Biochemist: The target is a DUF2218 domain-containing protein from Xanthobacteraceae: MLQARAVFPTSSGSRYLQQLCKHWSHKFTVEFTPETGRIALGNDRVCRLEATPEHLVMVAEAPDAEALEHLEGVIVRHVQRFAFRENLDAVSWSAPQRN

The starting design is an 85-residue minibinder: MPLRGLSESRRRQVRRRLRRLARRTGKLSERDIEEAVEFYDRAFARARDGSDEEIARYYREFDRALERYFRRRGVSEEAIEEFLA

Structure prediction before any mutation:
Amino acid sequence: MLQARAVFPTSSGSRYLQQLCKHWSHKFTVEFTPETGRIALGNDRVCRLEATPEHLVMVAEAPDAEALEHLEGVIVRHVQRFAFRENLDAVSWSAPQRN
Amino acid sequence: MPLRGLSESRRRQVRRRLRRLARRTGKLSERDIEEAVEFYDRAFARARDGSDEEIARYYREFDRALERYFRRRGVSEEAIEEFLA
């Protein structure tokens, strides 16, 4: 399993986390609180979210580097749907790490 | 200005993804791609004025409508799910 992490500076992290988790709960297995979220997207792909007053932390987990990079794009694209007044273009993902 | 849901940068990003889907499947014409870009634009414009609950609903409705659109053009269920994930 590979993992990568990105940090989005925002004061609205809990709002976006809850919006995304609610949206994806119609399609995937999701567990969340205002501060944490876990979405199982299938095929060993997992998105984890953590919200603090200053950040939304996004974590992608996938079986290989290609799947990981694809999942990173999926997460950012969907967070951007809700964070439409903010810019995520500068958010960068850590190098893949074996988990 | 009030009519545009996507910035030009985001329109280009969506169009690139749709063209990749078209190349992979052979099922979407350039006209289909531009129609789909307009579906995206309208969805994002609609979401701007919604409550959090309405925004979630609007995006679910949009995803379902786009699934039907691709299905009618013969795009496989697997390709649709990958694209909309």

Where do they meet?

Structural biologist: On a mostly helical face of the target, where the basic R15, R77 and R81 lie among polar Q19, H23 and Q80 and aromatic F82 and F84. The binder reaches it with its first three helices and its C-terminal tail. All structures and outcomes here are computed, and no experiment supports them.

Biochemist: The first candidate is R17→Q/A85→V. What do those binder residues touch, and what happens?

Structural biologist: R17 lies against target R77 despite their like charges, and the backbone of A85 hydrogen-bonds to that same arginine. The pair scores below the starting design, which remains the working design. No reliable placement emerges for the binder, so I cannot tell which change is responsible.

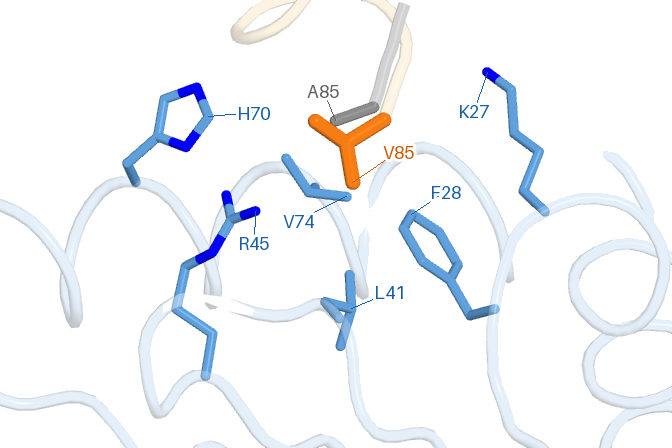
Binder A85→V near target F28 and V74, with the old side chain gray, the new one orange and target residues blue. These views use one predicted model apiece and draw its polar contacts as dashes; the text goes by what most predictions agree on, which may be fewer bonds.

Biochemist: What about D52→Y/L84→W?

Structural biologist: D52, on helix 3, forms a salt bridge with target R15 and a hydrogen bond with target Q19. L84, on helix 4, grazes target K27 and H78. The modelled interaction gets much weaker, with no dependable arrangement of the complex. Losing the salt bridge is a plausible cause, though either bulky ring could also be hard to accommodate.

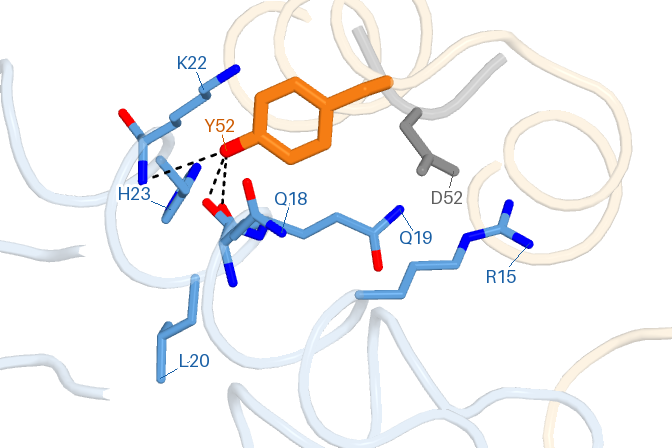
Binder D52→Y with target R15, Q19 and K22.

Biochemist: And Q13→E, on helix 1?

Structural biologist: Q13 only brushes target D89. The candidate scores about level with the working design and is not kept. The glutamate lightly touches target R77 and Q80, while binder I55 gains contact with target F84 and binder R60 loses its hydrogen bond to target H26. Position 13 seems too peripheral for the added charge to matter.

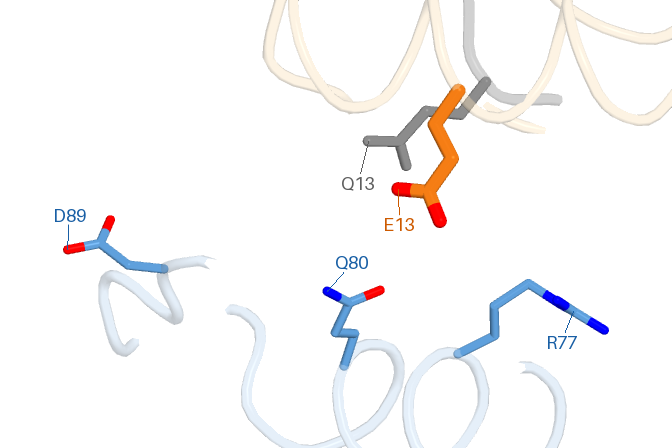
Binder Q13→E with target R77, Q80 and D89.

Biochemist: How does D52→A/Y59→M fare?

Structural biologist: D52 holds target R15 and Q19. Y59, further along helix 3, rests against target R81 and F82 and hydrogen-bonds to that arginine's backbone. The calculation strongly disfavors the pair and yields no trustworthy complex. Both candidates lacking D52 fare badly, which suggests its carboxylate matters, but each carries a second change.

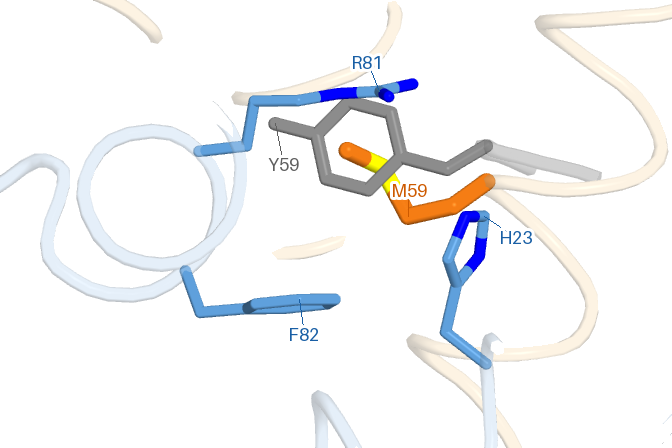
Binder Y59→M with target H23, R81 and F82.

Biochemist: What does A85→L do?

Structural biologist: The terminal alanine offers just its backbone hydrogen bond to target R77. With leucine the modelled interaction gets stronger, and this becomes the working design. L85 keeps the bond and adds contact with target F28 and V74, probably burying a hydrophobic patch beyond alanine's reach. The earlier valine may have been too short, or undermined by the accompanying R17→Q.

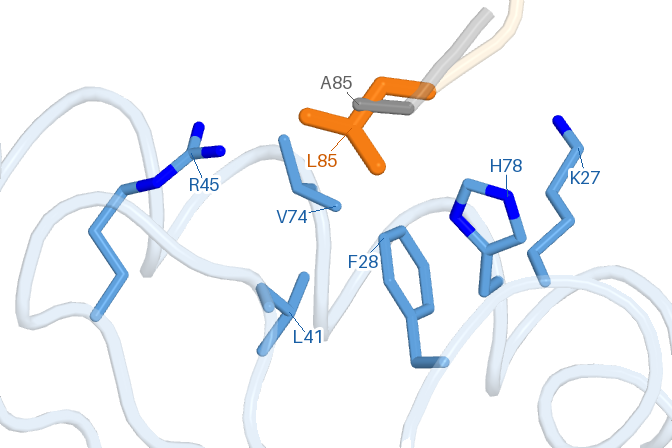
Binder A85→L with target F28, V74 and H78.

Biochemist: Then R17→K/I55→R?

Structural biologist: R17 leans on target R77, and I55, on helix 3, now sits against target F82 and F84. This candidate scores below the working design. Lysine keeps a positive charge near target R77 but loses the packing. R55 still touches both rings and hydrogen-bonds to target Q19, while binder R60 and D63 pick up target H23. The lost packing, or a charge beside the hydrophobic rings, may outweigh those gains.

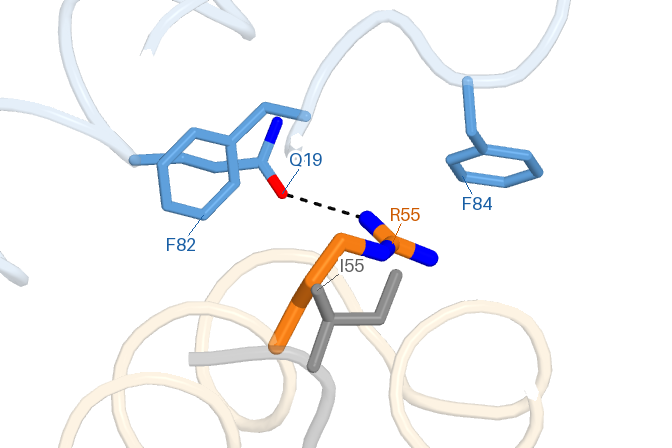
Binder I55→R with target Q19, F82 and F84.

Biochemist: What about R17→G alone?

Structural biologist: That removes the side chain lying along target R77, and the modelled interaction gets far weaker. Glycine makes no lasting contact and the binder shifts. Binder R10 leaves target Q80 for V76, binder F44 loses target R81, and binder S7 finds target D89. Arginines can stack despite their charge, so R17 may help position helix 1. Glycine may also destabilize that helix.

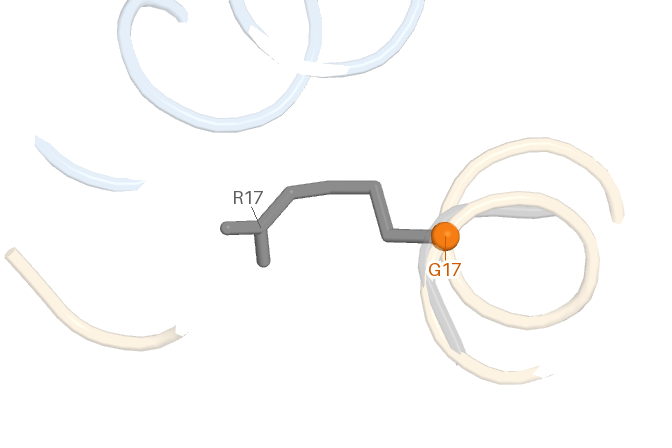
Binder R17→G, with the old binder superimposed on the new pose.

Biochemist: And A47→Q, on helix 2?

Structural biologist: A47 makes only glancing contact with target F84. The change is disfavored by the calculation. Glutamine finds no steady partner, binder I55 and Y59 both come away from target F82, and binder R10 stops packing against target Q80. A small residue here probably lets its neighbors sit closer to the target.

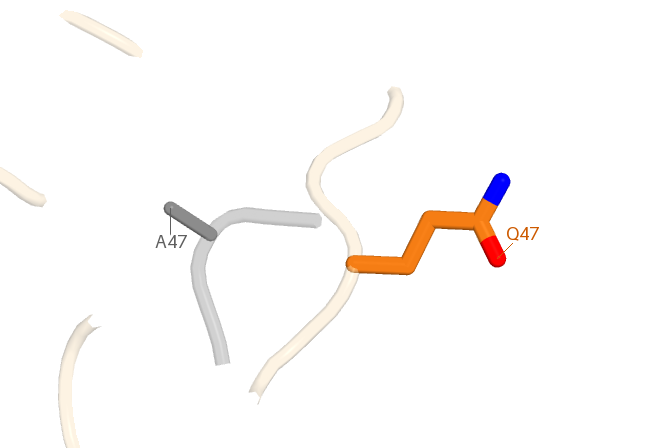
Binder A47→Q, with the old binder overlaid on the new pose.

Biochemist: What happens with R10→A/R17→E?

Structural biologist: R10, on helix 1, lies against target Q80 and hydrogen-bonds to it and to the backbone of target E86. R17 rests on target R77. The pair scores far below the working design. E17 does form a salt bridge with target R77 and touches target G73, but A10 scarcely reaches the surface. The binder shifts, with Y59 losing target F82 and L85 losing its bond to target R77. Apparently one attractive charge pair cannot make up for that rearrangement, though neither change is isolated here.

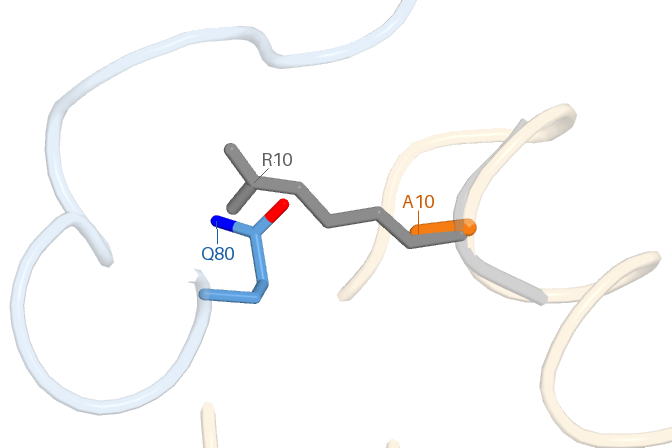
Binder R10→A near target Q80, with the old binder superimposed on the new pose.

Biochemist: How about F44→Q/E53→D?

Structural biologist: F44, on helix 2, contacts target R81, while E53, on helix 3, has no stable partner. The calculation favors this candidate, so both changes are carried forward. Q44 lies against target F84, as does binder A47, and binder R10 trades its hydrogen bond to target Q80 for one to the backbone of target L88. D53 makes no steady contact. Helix 2 may settle better around the target's F84 ring, but neither change can take the credit alone.

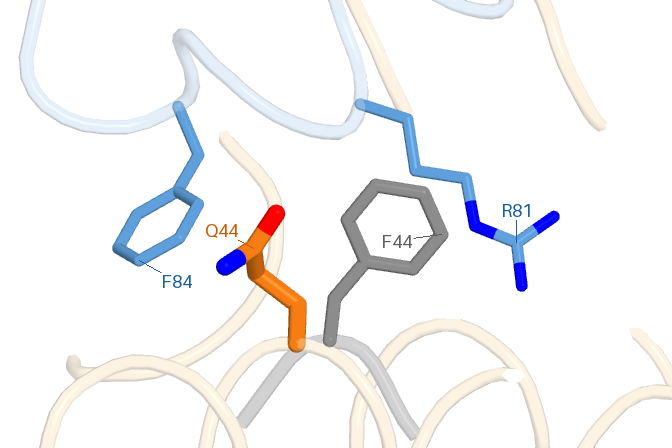
Binder F44→Q with target R81 and F84.

Biochemist: And I55→T?

Structural biologist: In the working design, I55 is in contact with target F84. The modelled interaction gets weaker. Threonine has no persistent contact with the target, probably because it is too short and polar to cover the ring as isoleucine does.

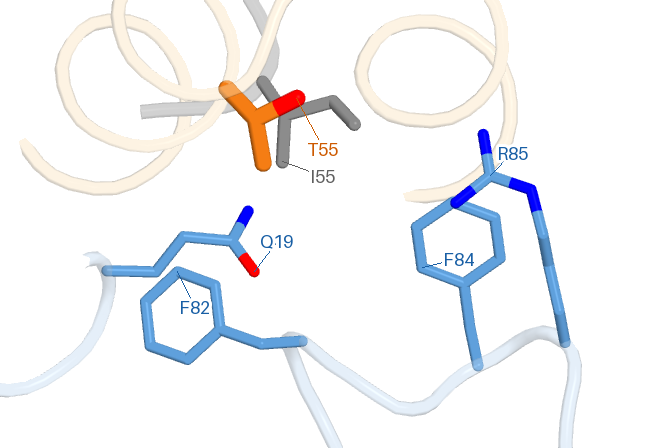
Binder I55→T with target Q19, F82 and F84.

Biochemist: What does D63→Y do?

Structural biologist: D63, on helix 3, forms a salt bridge with target R81. Tyrosine is heavily disfavored by the calculation, and the binder has no convincing placement. Since this is a single change, the position clearly matters to the prediction. The cause could be the lost charge pair, the added bulk or both.

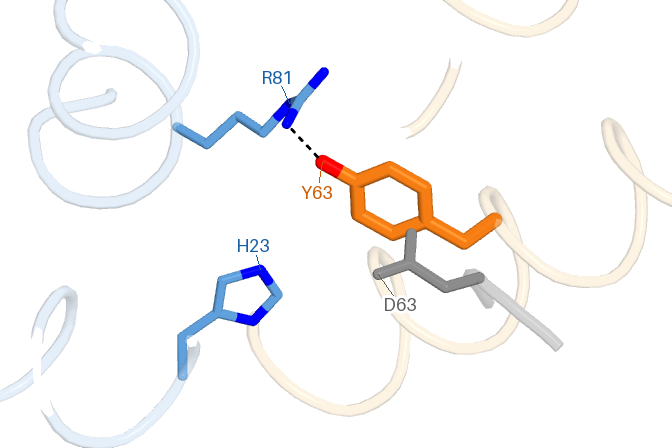
Binder D63→Y with target H23 and R81.

Biochemist: What about G50→Y?

Structural biologist: G50 sits in the loop between helices 2 and 3, just skimming target R85. The candidate scores far below the working design. Tyrosine still only skims that arginine, although binder D52 gains a salt bridge to it. Meanwhile Q44 loses target F84, Y59 loses target F82, and R60 loses its hydrogen bond to target H26. Glycine may permit a turn that seats both helices.

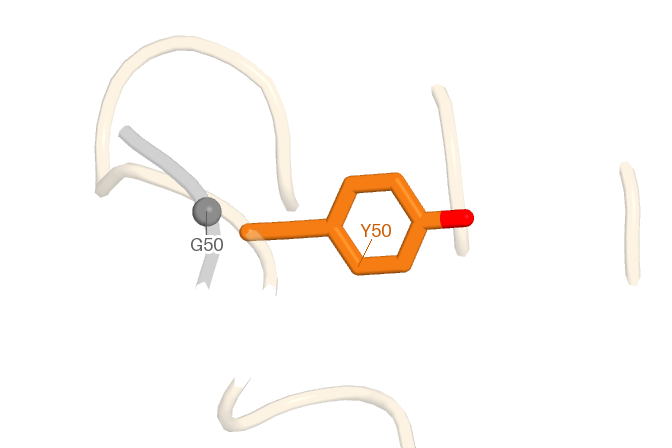
Close-up of binder G50→Y.

Biochemist: And Y59→S?

Structural biologist: Y59 covers target R81 and F82, with hydrogen bonds to that arginine involving backbone atoms. The modelled interaction gets stronger, and serine joins the working design. S59 hydrogen-bonds to target H23 and R81 and still touches target F82. Binder A56 and the backbone of D52 now engage target Q19, and binder R60 switches its hydrogen bond from target H26 to the backbone of target K22. A small hydroxyl side chain probably lets helix 3 move closer. The earlier methionine, paired with D52→A, is larger and has no hydroxyl.

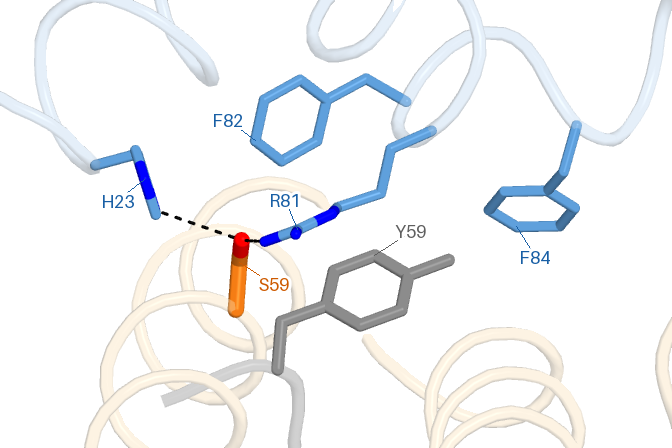
Binder Y59→S with target H23, R81 and F82.

Biochemist: How does L3→E fare?

Structural biologist: L3 lies in the binder's N-terminal loop, with no regular target contact. The modelled interaction is essentially unchanged, and leucine stays. Glutamate finds no partner either, as might be expected away from the interface.

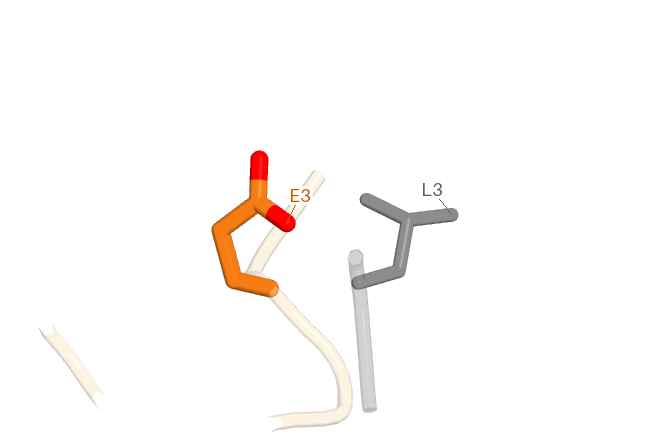
Close-up of binder L3→E.

Biochemist: What about A56→V?

Structural biologist: A56, on helix 3, touches target Q19. Valine scores about the same and is not adopted. It reaches target K22 and H23 as well, and binder R60 gains hydrogen bonds to target S25 and H26. However, binder S59 and R60 stop packing against target H23, so the gains and losses seem to cancel.

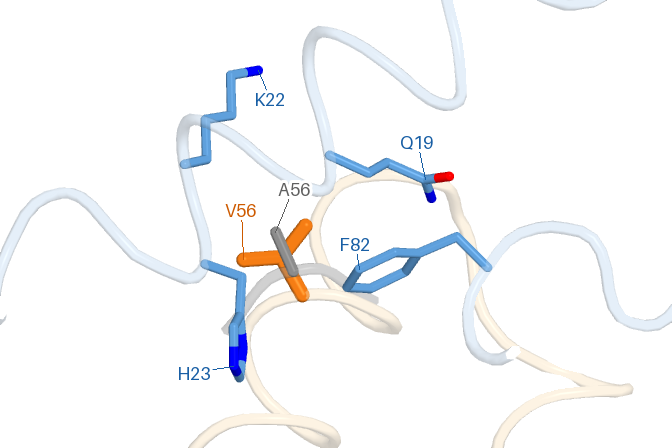
Binder A56→V with target Q19, K22 and H23.

Biochemist: Which design comes out best overall?

Structural biologist: The one carrying F44→Q/E53→D/Y59→S/A85→L. It scores far above the start, and its interface is predicted with confidence. Its sequence is: MPLRGLSESRRRQVRRRLRRLARRTGKLSERDIEEAVEFYDRAQARARDGSDDEIARYSREFDRALERYFRRRGVSEEAIEEFLL

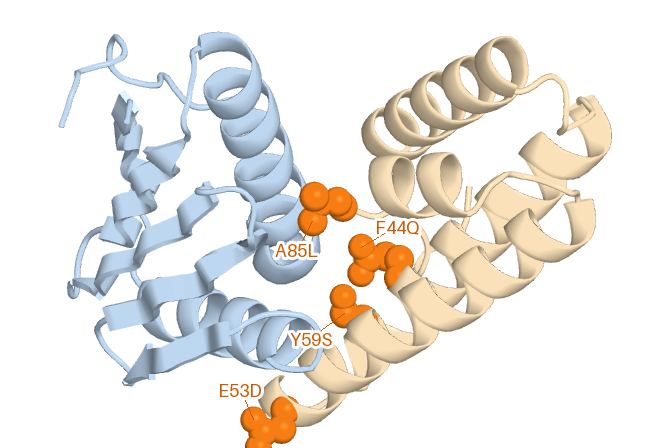
The final complex, with the target pale blue, the binder pale orange and side chains that differ from the start as orange spheres.

Biochemist: So what does this target want from a binder?

Structural biologist: The predictions favor a closely seated helix 3 with acids facing the target's basic residues. In the final model, binder D52 pairs with target R15, D63 with target R81, and D53 with target K22, with the clearest evidence for D63. Among them, a small hydrogen-bonding residue at binder position 59 suits target H23 and R81, while position 56 accepts alanine or valine.

They also favor aliphatic side chains on the hydrophobic patches: binder I55 on target F82 and F84, and binder L85 on target W24, F28 and V74. Binder Q44, A47 and R48 gather around target F84. On helix 1, the long arginines R10 and R17 lie against target Q80 and R77, and the like-charge pairing at R17 is worth keeping, since every candidate replacing it scores lower.

The calculations argue against adding bulk at binder A47 or G50, putting a short polar residue at 55, or trading the acid at 63 for a ring. Even a new salt bridge or hydrogen bond can accompany a weaker predicted interaction when packing elsewhere is lost.